Side-chain replacements in a nanobody against UPF0235 protein GF345_03525

The surface this nanobody covered was a hydrophobic patch of strand and helix, bordered by polar and charged residues, on the archaeal UPF0235 protein GF345_03525. All structures and binding outcomes here were computed predictions, not measurements.

Target sequence: MDIPSDNLMRIIVKPNSPKSEIIAVDEARNALRVNIKAPPEKGKANKEVVKFFSKLLKKKVEIVSGKTSKEKLLKIS

Starting nanobody: QVQLQESGGGLVQPGGSLRLSCAASGFGDDYPFMYWVRQAPEKGLEWVSTIFRPTGNTYYKDSVKGRFTVSRDNAKNTLYLQMNSLKPEDAAQYYCARAKGYFNAIGGMDYRGQGTQVTVSS

Predicted structure:
């Protein structure tokens, strides 16, 4: 079952950054490059990703793929 | 239903400029990403630019950086694409689109207009 693409977002995370922010489009990977101000281990970066995007978009955000990867697929609802 | 209506296309010489408009009825806060995409004959849809409405940040395909600029008039609910230094390879039907998330250039995209034709003649 395909997930509608208009509510999905692929990101590439750089953890351990001083500030969480969207920094660029990666055209080749069809993704947003994102700095995340949390360390990568034990789900800390994942929690910050969800917090950052939920606040920024004022919507529910879930990581639906790539929880153990720098490249993640997010669902916005 | 939200309707997107593109306009401003036309015939221009190489090196010329055009400004495309995307008028929207029913723009809501639910669609924070807006896009310009284009389709040349016998080619697939090609991503051109994205604006993230909450911050106003803009992002561009590398081949148009420095030549194209996206802007917005919130009072008129209108998105613009200013195209300068046009090249023959920019000739295409141009569409605006919206999404809740980042546009997937290989997957589908949600757009609603007929598009507007840009022709660059030598």
């Amino acid at each position: 079952m395909d997930i509608p693409s208009d509510n999905l977002m692929r990101i590439i995370v750089k953890p351990n950054s001083p500030k969480s922010e969207i920094i660029a489009v990666d055209e080749a990977r069809n993704a947003l490059r994102v700095n995340i101000k949390a360390p990568p281990e034990k789900g800390k970066a994942n929690k910050e990703v969800v917090k950052f995007f939920s606040k920024l978009l004022k919507k529910k955000v879930e990581i639906v793929s790539g929880k153990t990867s720098k490249e993640k697929l997010l669902k916005i609802s | 239903q939200v309707q997107l209506q593109e306009s401003g296309g036309g015939l221009v010489q190489p090196g010329g400029s055009l400004r495309l408009s995307c008028a929207a009825s029913g723009f809501g806060d639910d669609y924070p990403f807006m896009y310009w995409v284009r389709q040349a004959p016998e080619k697939g849809l090609e991503w051109v630019s994205t604006i993230f409405r909450p911050t106003g940040n803009t992002y561009y395909k590398d081949s148009v950086k420095g030549r194209f600029t996206v802007s917005r008039d919130n009072a008129k609910n209108t998105l613009y694409l200013q195209m300068n230094s046009l090249k023959p390879e920019d000739a295409a039907q141009y569409y605006c689109a919206r999404a809740k998330g980042y546009f997937n250039a290989i997957g589908g995209m949600d757009y609603r207009g007929q598009g507007t034709q840009v022709t660059v003649s030598s």

The starting design served as the current lead until a mutant beat it, and each mutant was built on the lead of the moment.

The first mutant was T55V+A99G. Thr55 in CDR2 had grazed target Leu56, while Ala99 in CDR3 had no steady contact. The pair was predicted to underperform the current lead. No reliable binding arrangement emerged, so contacts could not explain the loss, though glycine may have loosened the base of CDR3.

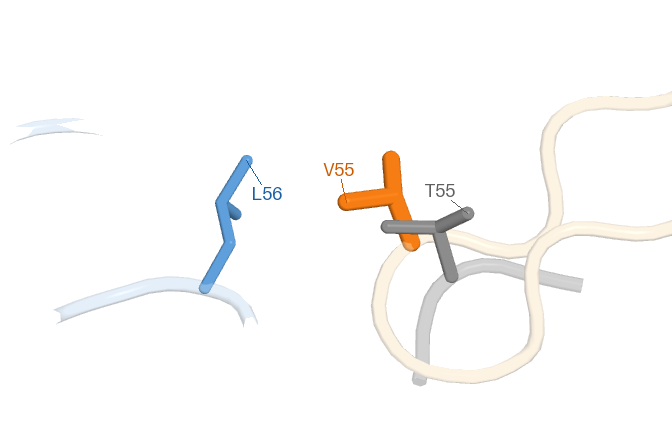
T55V beside target Leu56, with the old side chain gray, the new one orange and target residues blue. Each close-up shows one of several predicted models, with close polar atoms joined by dashes; the text goes by what most predictions agree on, which may be fewer bonds.

Next came R53S+P54N+Y102F+A105P. In CDR2, Arg53 had no steady partner and Pro54 brushed target Leu56. In CDR3, Tyr102 lay against target Val25, Asn30, Ala31 and Leu32, and the Ala105 backbone hydrogen-bonded to Asn30. The result was modelled as about as tight a binder as the current lead. Asn54 bonded to the Leu56 backbone, Phe102 traded Asn30 for target Met9, and Pro105 lost the bond, so gains and losses may have cancelled.

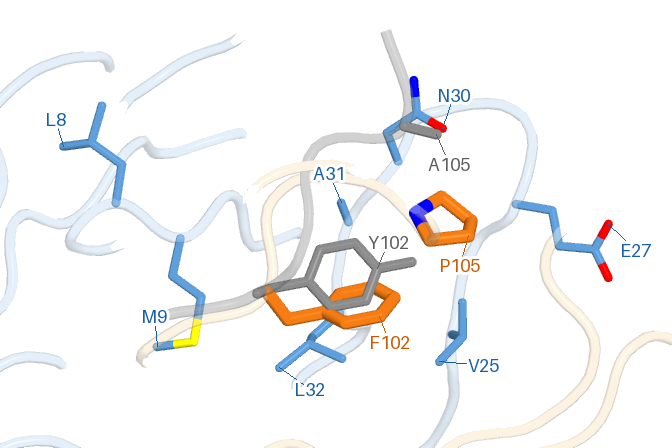
Y102F+A105P with target Met9, Val25, Asn30, Ala31 and Leu32.

G28S+Y102P+A105V+G108L replaced the same Tyr102 and Ala105, plus CDR1 and CDR3 glycines that lacked steady contacts. This mutant was expected to bind far less avidly. It could not be placed with confidence, perhaps because proline removed the aromatic ring and constrained the loop, although no replacement was isolated.

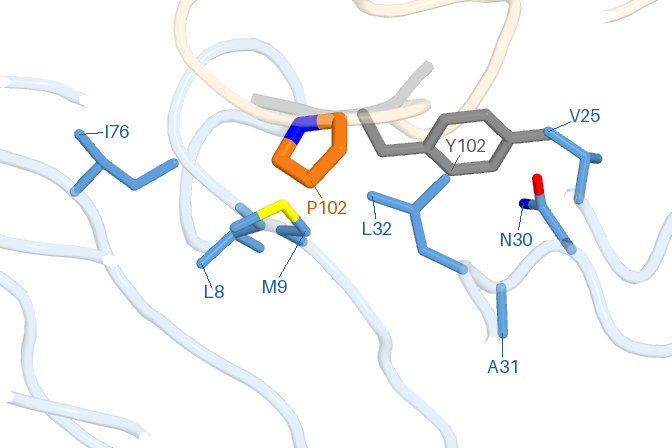
Y102P laid onto the earlier pose, near target Met9, Val25 and Leu32.

I106L altered a CDR3 residue that had only skimmed target Asn30. It performed on par with the current lead in the prediction. Leu106 skimmed target Glu27 instead, suggesting a peripheral position where either isomer would do.

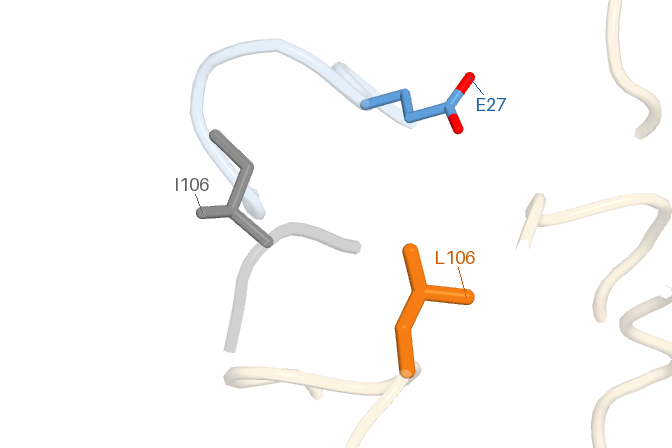
I106L near target Glu27, with the old binder laid onto the new pose.

Y102A+G108R changed the tyrosine lying on the target's strands and the uninvolved Gly108. It was a predicted loss for binding. The model gave no dependable complex; alanine probably left the hydrophobic patch uncovered, but the arginine could also have contributed.

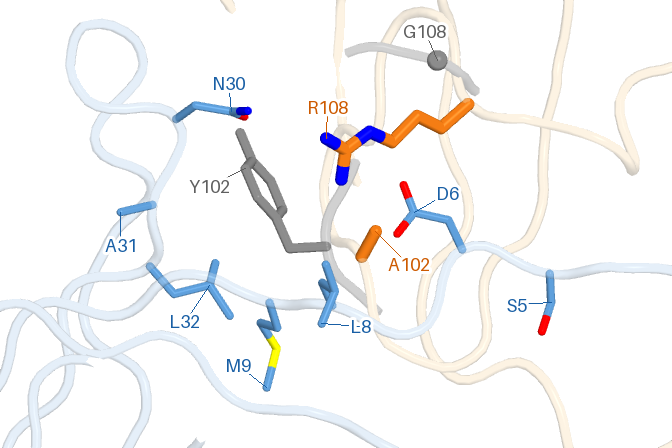
Y102A+G108R with target Asp6, Met9, Asn30 and Leu32.

Y102F+I106L combined replacements at that tyrosine and at the isoleucine beside target Asn30. Computed binding came out about equal to the current lead. Phe102 rested on target Met9, Val25, Ala31 and Leu32, while Leu106 held no steady contact. The tyrosine hydroxyl appeared dispensable.

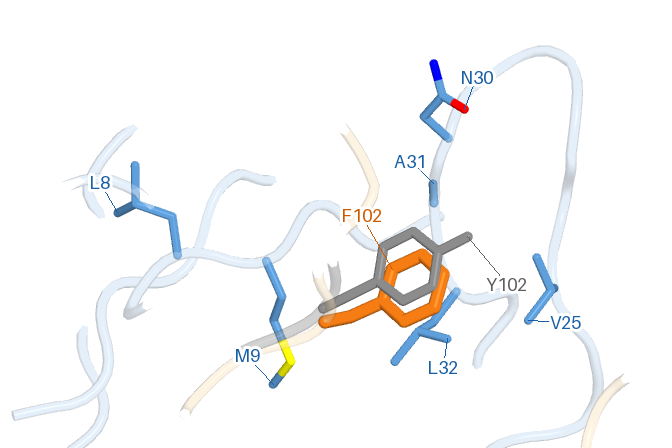
Y102F with target Met9, Val25, Ala31 and Leu32.

Y102I alone exchanged the ring over target Val25 and Leu32 for a branched aliphatic chain. It was predicted to fall behind the current lead. No trustworthy pose was found, which suggested that hydrophobicity was insufficient without the ring's size or flat shape.

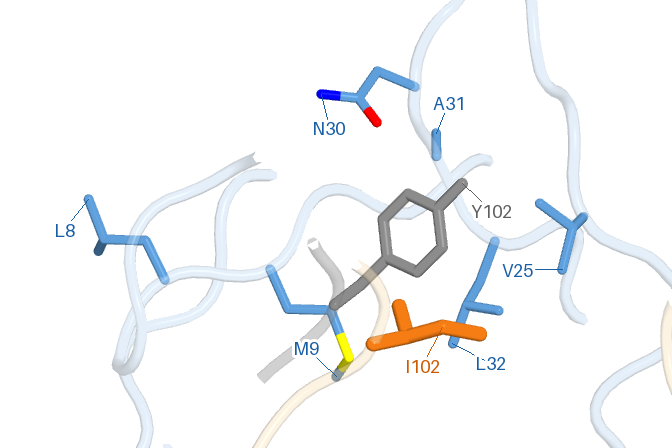
Y102I with target Met9, Val25, Asn30 and Leu32.

Y102F+N104G changed the tyrosine along with CDR3 Asn104, which had hydrogen-bonded to target Asn30. The modelled binder was about as tight as the current lead. Gly104 only grazed Asn30, but Phe102 covered the patch and made a backbone hydrogen bond with target Leu8, possibly compensating.

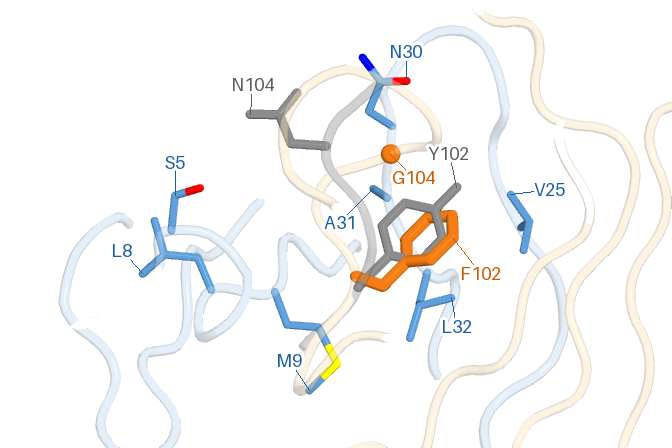
Y102F+N104G with target Leu8, Met9, Val25, Asn30 and Leu32.

P54M+A99S+Y102F+N104T revisited the proline near target Leu56, the uninvolved Ala99, the tyrosine on the patch and the asparagine bonded to target Asn30. It was expected to bind more avidly and became the current lead. Thr104 hydrogen-bonded to Asn30 through both side chain and backbone, and it leaned on target Glu27 and bonded to its backbone. Met54 brushed target Leu56 and Leu57, Ser99 brushed target Asp6, and Phe102 stayed on the patch. Threonine, offering both a hydroxyl and a methyl, plausibly suited this polar edge, but the credit belonged to the whole set.

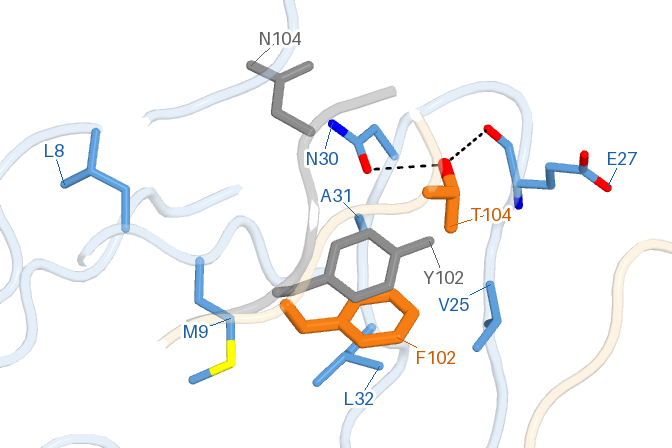
Y102F+N104T with target Met9, Val25, Glu27, Asn30 and Leu32.

D30Q+K100H+G101K+F102L followed. Asp30 in CDR1 had formed a salt bridge with target Lys59, Lys100 and Gly101 had made backbone hydrogen bonds with target Asp6, and Phe102 had covered target Met9, Val25 and Leu32. The mutant performed worse than the current lead in the prediction. The binder shifted, with Gln30 moving to target Ala24 and Val25, His100 to target Ile22, and Leu102 to the fringe of target Leu56. Several anchors had apparently gone at once.

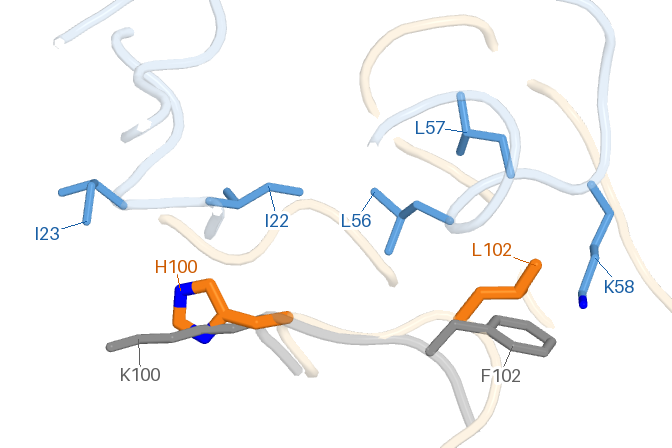
F102L+K100H near target Ile22, Leu56 and Leu57, with the old binder laid onto the new pose.

M54T+S99A+F102L+T104N changed the light contacts of Met54 and Ser99, the ring on the patch, and the threonine linked to target Glu27 and Asn30. It was a large predicted loss for binding. No convincing complex remained. Losing the ring and Thr104 together was a likely cause, though the replacements could not be separated.

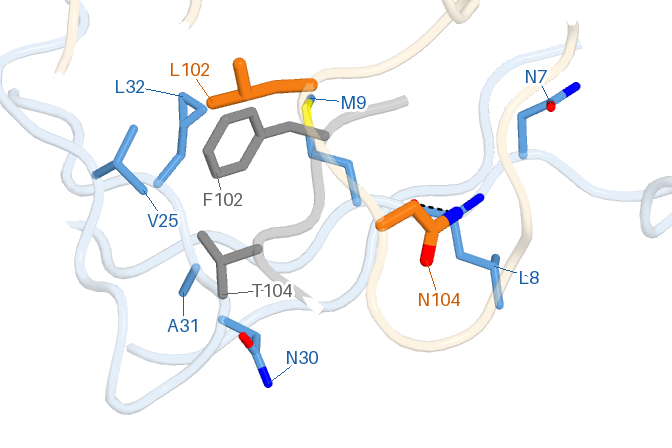
F102L+T104N with target Met9, Val25, Asn30 and Leu32.

F52I replaced a CDR2 ring that had rested on target Leu56 and Leu57. Computed binding came out stronger, making this the current lead. Ile52 only grazed target Ile22 and Leu56, while binder Met54 settled against target Lys58 and binder Phe103 lost contact with target Pro4. The smaller side chain may have let CDR2 seat better.

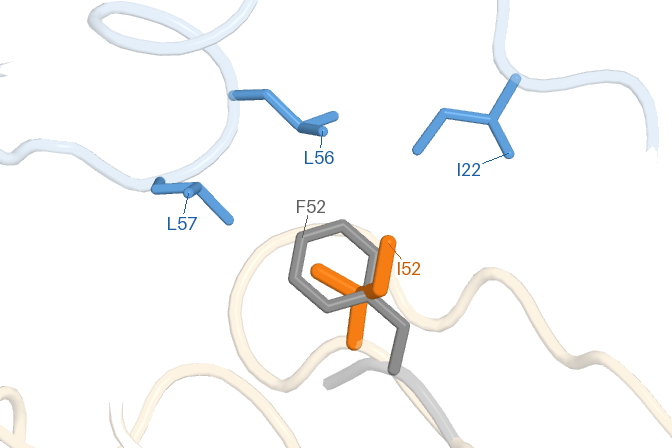
F52I with target Ile22, Leu56 and Leu57.

M54T+A105V changed the methionine against target Lys58 and an alanine by then only brushing target Asn30. The pair was predicted to outperform the current lead and was carried forward. Thr54 kept the Lys58 contact and hydrogen-bonded to the backbone of target Leu56, while Val105 remained marginal. The new bond at the helix end was a plausible reason, but neither replacement was tested alone.

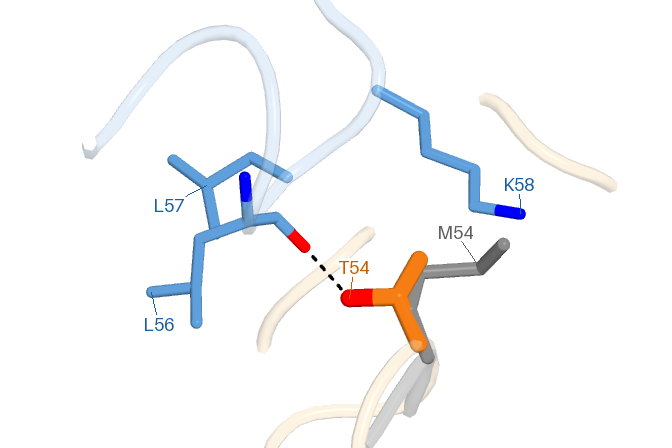
M54T with target Leu56, Leu57 and Lys58.

M109Y altered a CDR3 residue with no steady target contact. The result was modelled as a looser binder than the current lead. Tyr109 found no partner either, and the backbone of binder Asp29 lost its hydrogen bond to target Lys59, so the effect was presumably indirect.

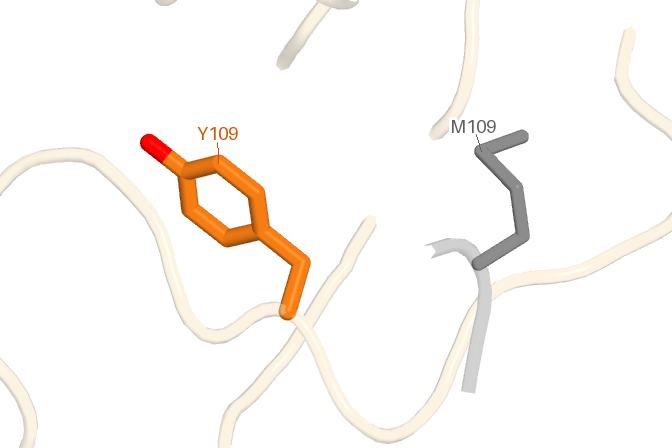
M109Y, with the old binder laid onto the new pose and no target residue close enough to draw.

F103S replaced a CDR3 ring that had been leaning on target Asp6. The mutant was expected to bind more avidly and took over as the current lead. Ser103 hydrogen-bonded to target Asn30, and binder Val105 closed against the same residue, although some packing on target Glu27 and Ala31 was lost. A small hydroxyl side chain probably suited this polar rim better than a ring beside a carboxylate.

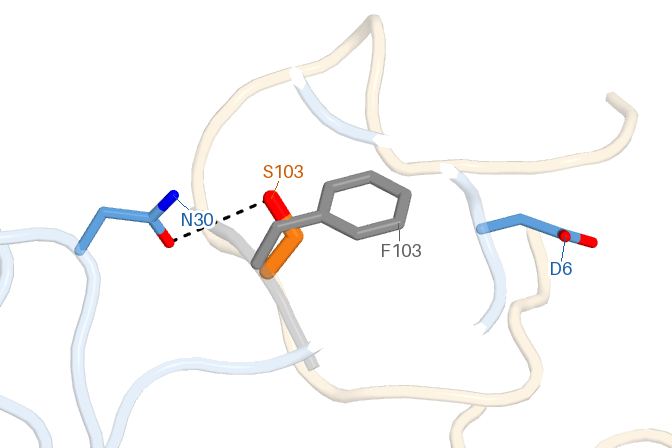
F103S with target Asp6 and Asn30.

F102I changed the ring covering target Met9, Val25 and Leu32. It performed far worse than the current lead in the prediction. Ile102 retained only Met9 and the binder shifted, parting Thr54 from target Leu56 and Lys58 and breaking the bond from Gly101 to target Asp6. The ring seemed to hold the wider interface in register.

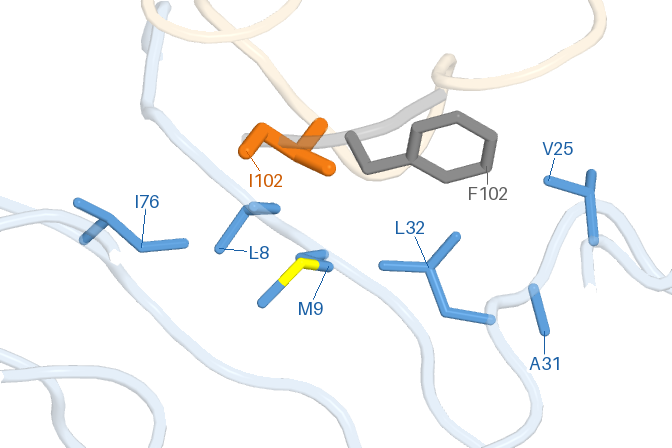
F102I with target Met9, Val25, Ala31 and Leu32.

The best design overall was the lead reached with F103S. It carried F52I+P54T+A99S+Y102F+F103S+N104T+A105V and was predicted to bind far better than the start.

Final nanobody: QVQLQESGGGLVQPGGSLRLSCAASGFGDDYPFMYWVRQAPEKGLEWVSTIIRTTGNTYYKDSVKGRFTVSRDNAKNTLYLQMNSLKPEDAAQYYCARSKGFSTVIGGMDYRGQGTQVTVSS

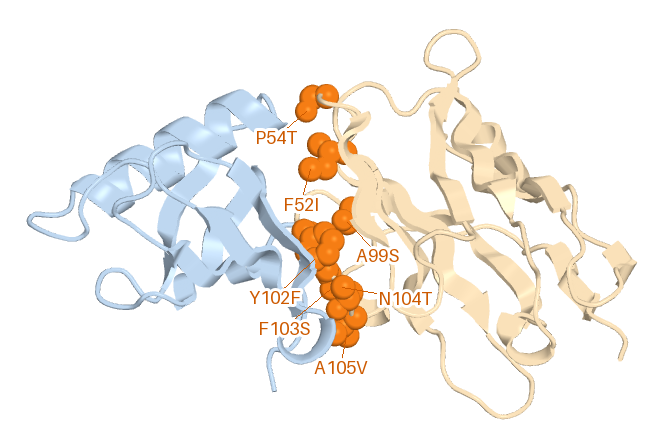
The final complex, with the target pale blue, the binder pale orange and side chains that differ from the start as orange spheres.

The predictions favored an aromatic ring at binder position 102, over target Met9, Val25 and Leu32, with tyrosine and phenylalanine about equivalent. Beside it they favored small hydrogen-bonding residues, Ser103 and Thr104, facing target Asn30. In CDR2 they preferred isoleucine to phenylalanine at 52, with Thr54 reaching the target Leu56 backbone, although both threonines were only tested alongside other replacements. The best model also kept the salt bridges from binder Asp30 and Lys61 to target Lys59 and Glu27, backbone bonds from positions 100 and 101 to target Asp6, and the packing of binder Pro32, Phe33, Trp47 and Tyr59. The clearest thing to avoid was a nonaromatic residue at 102, since every mutant carrying one lost predicted binding; tyrosine at 109 was also disfavored.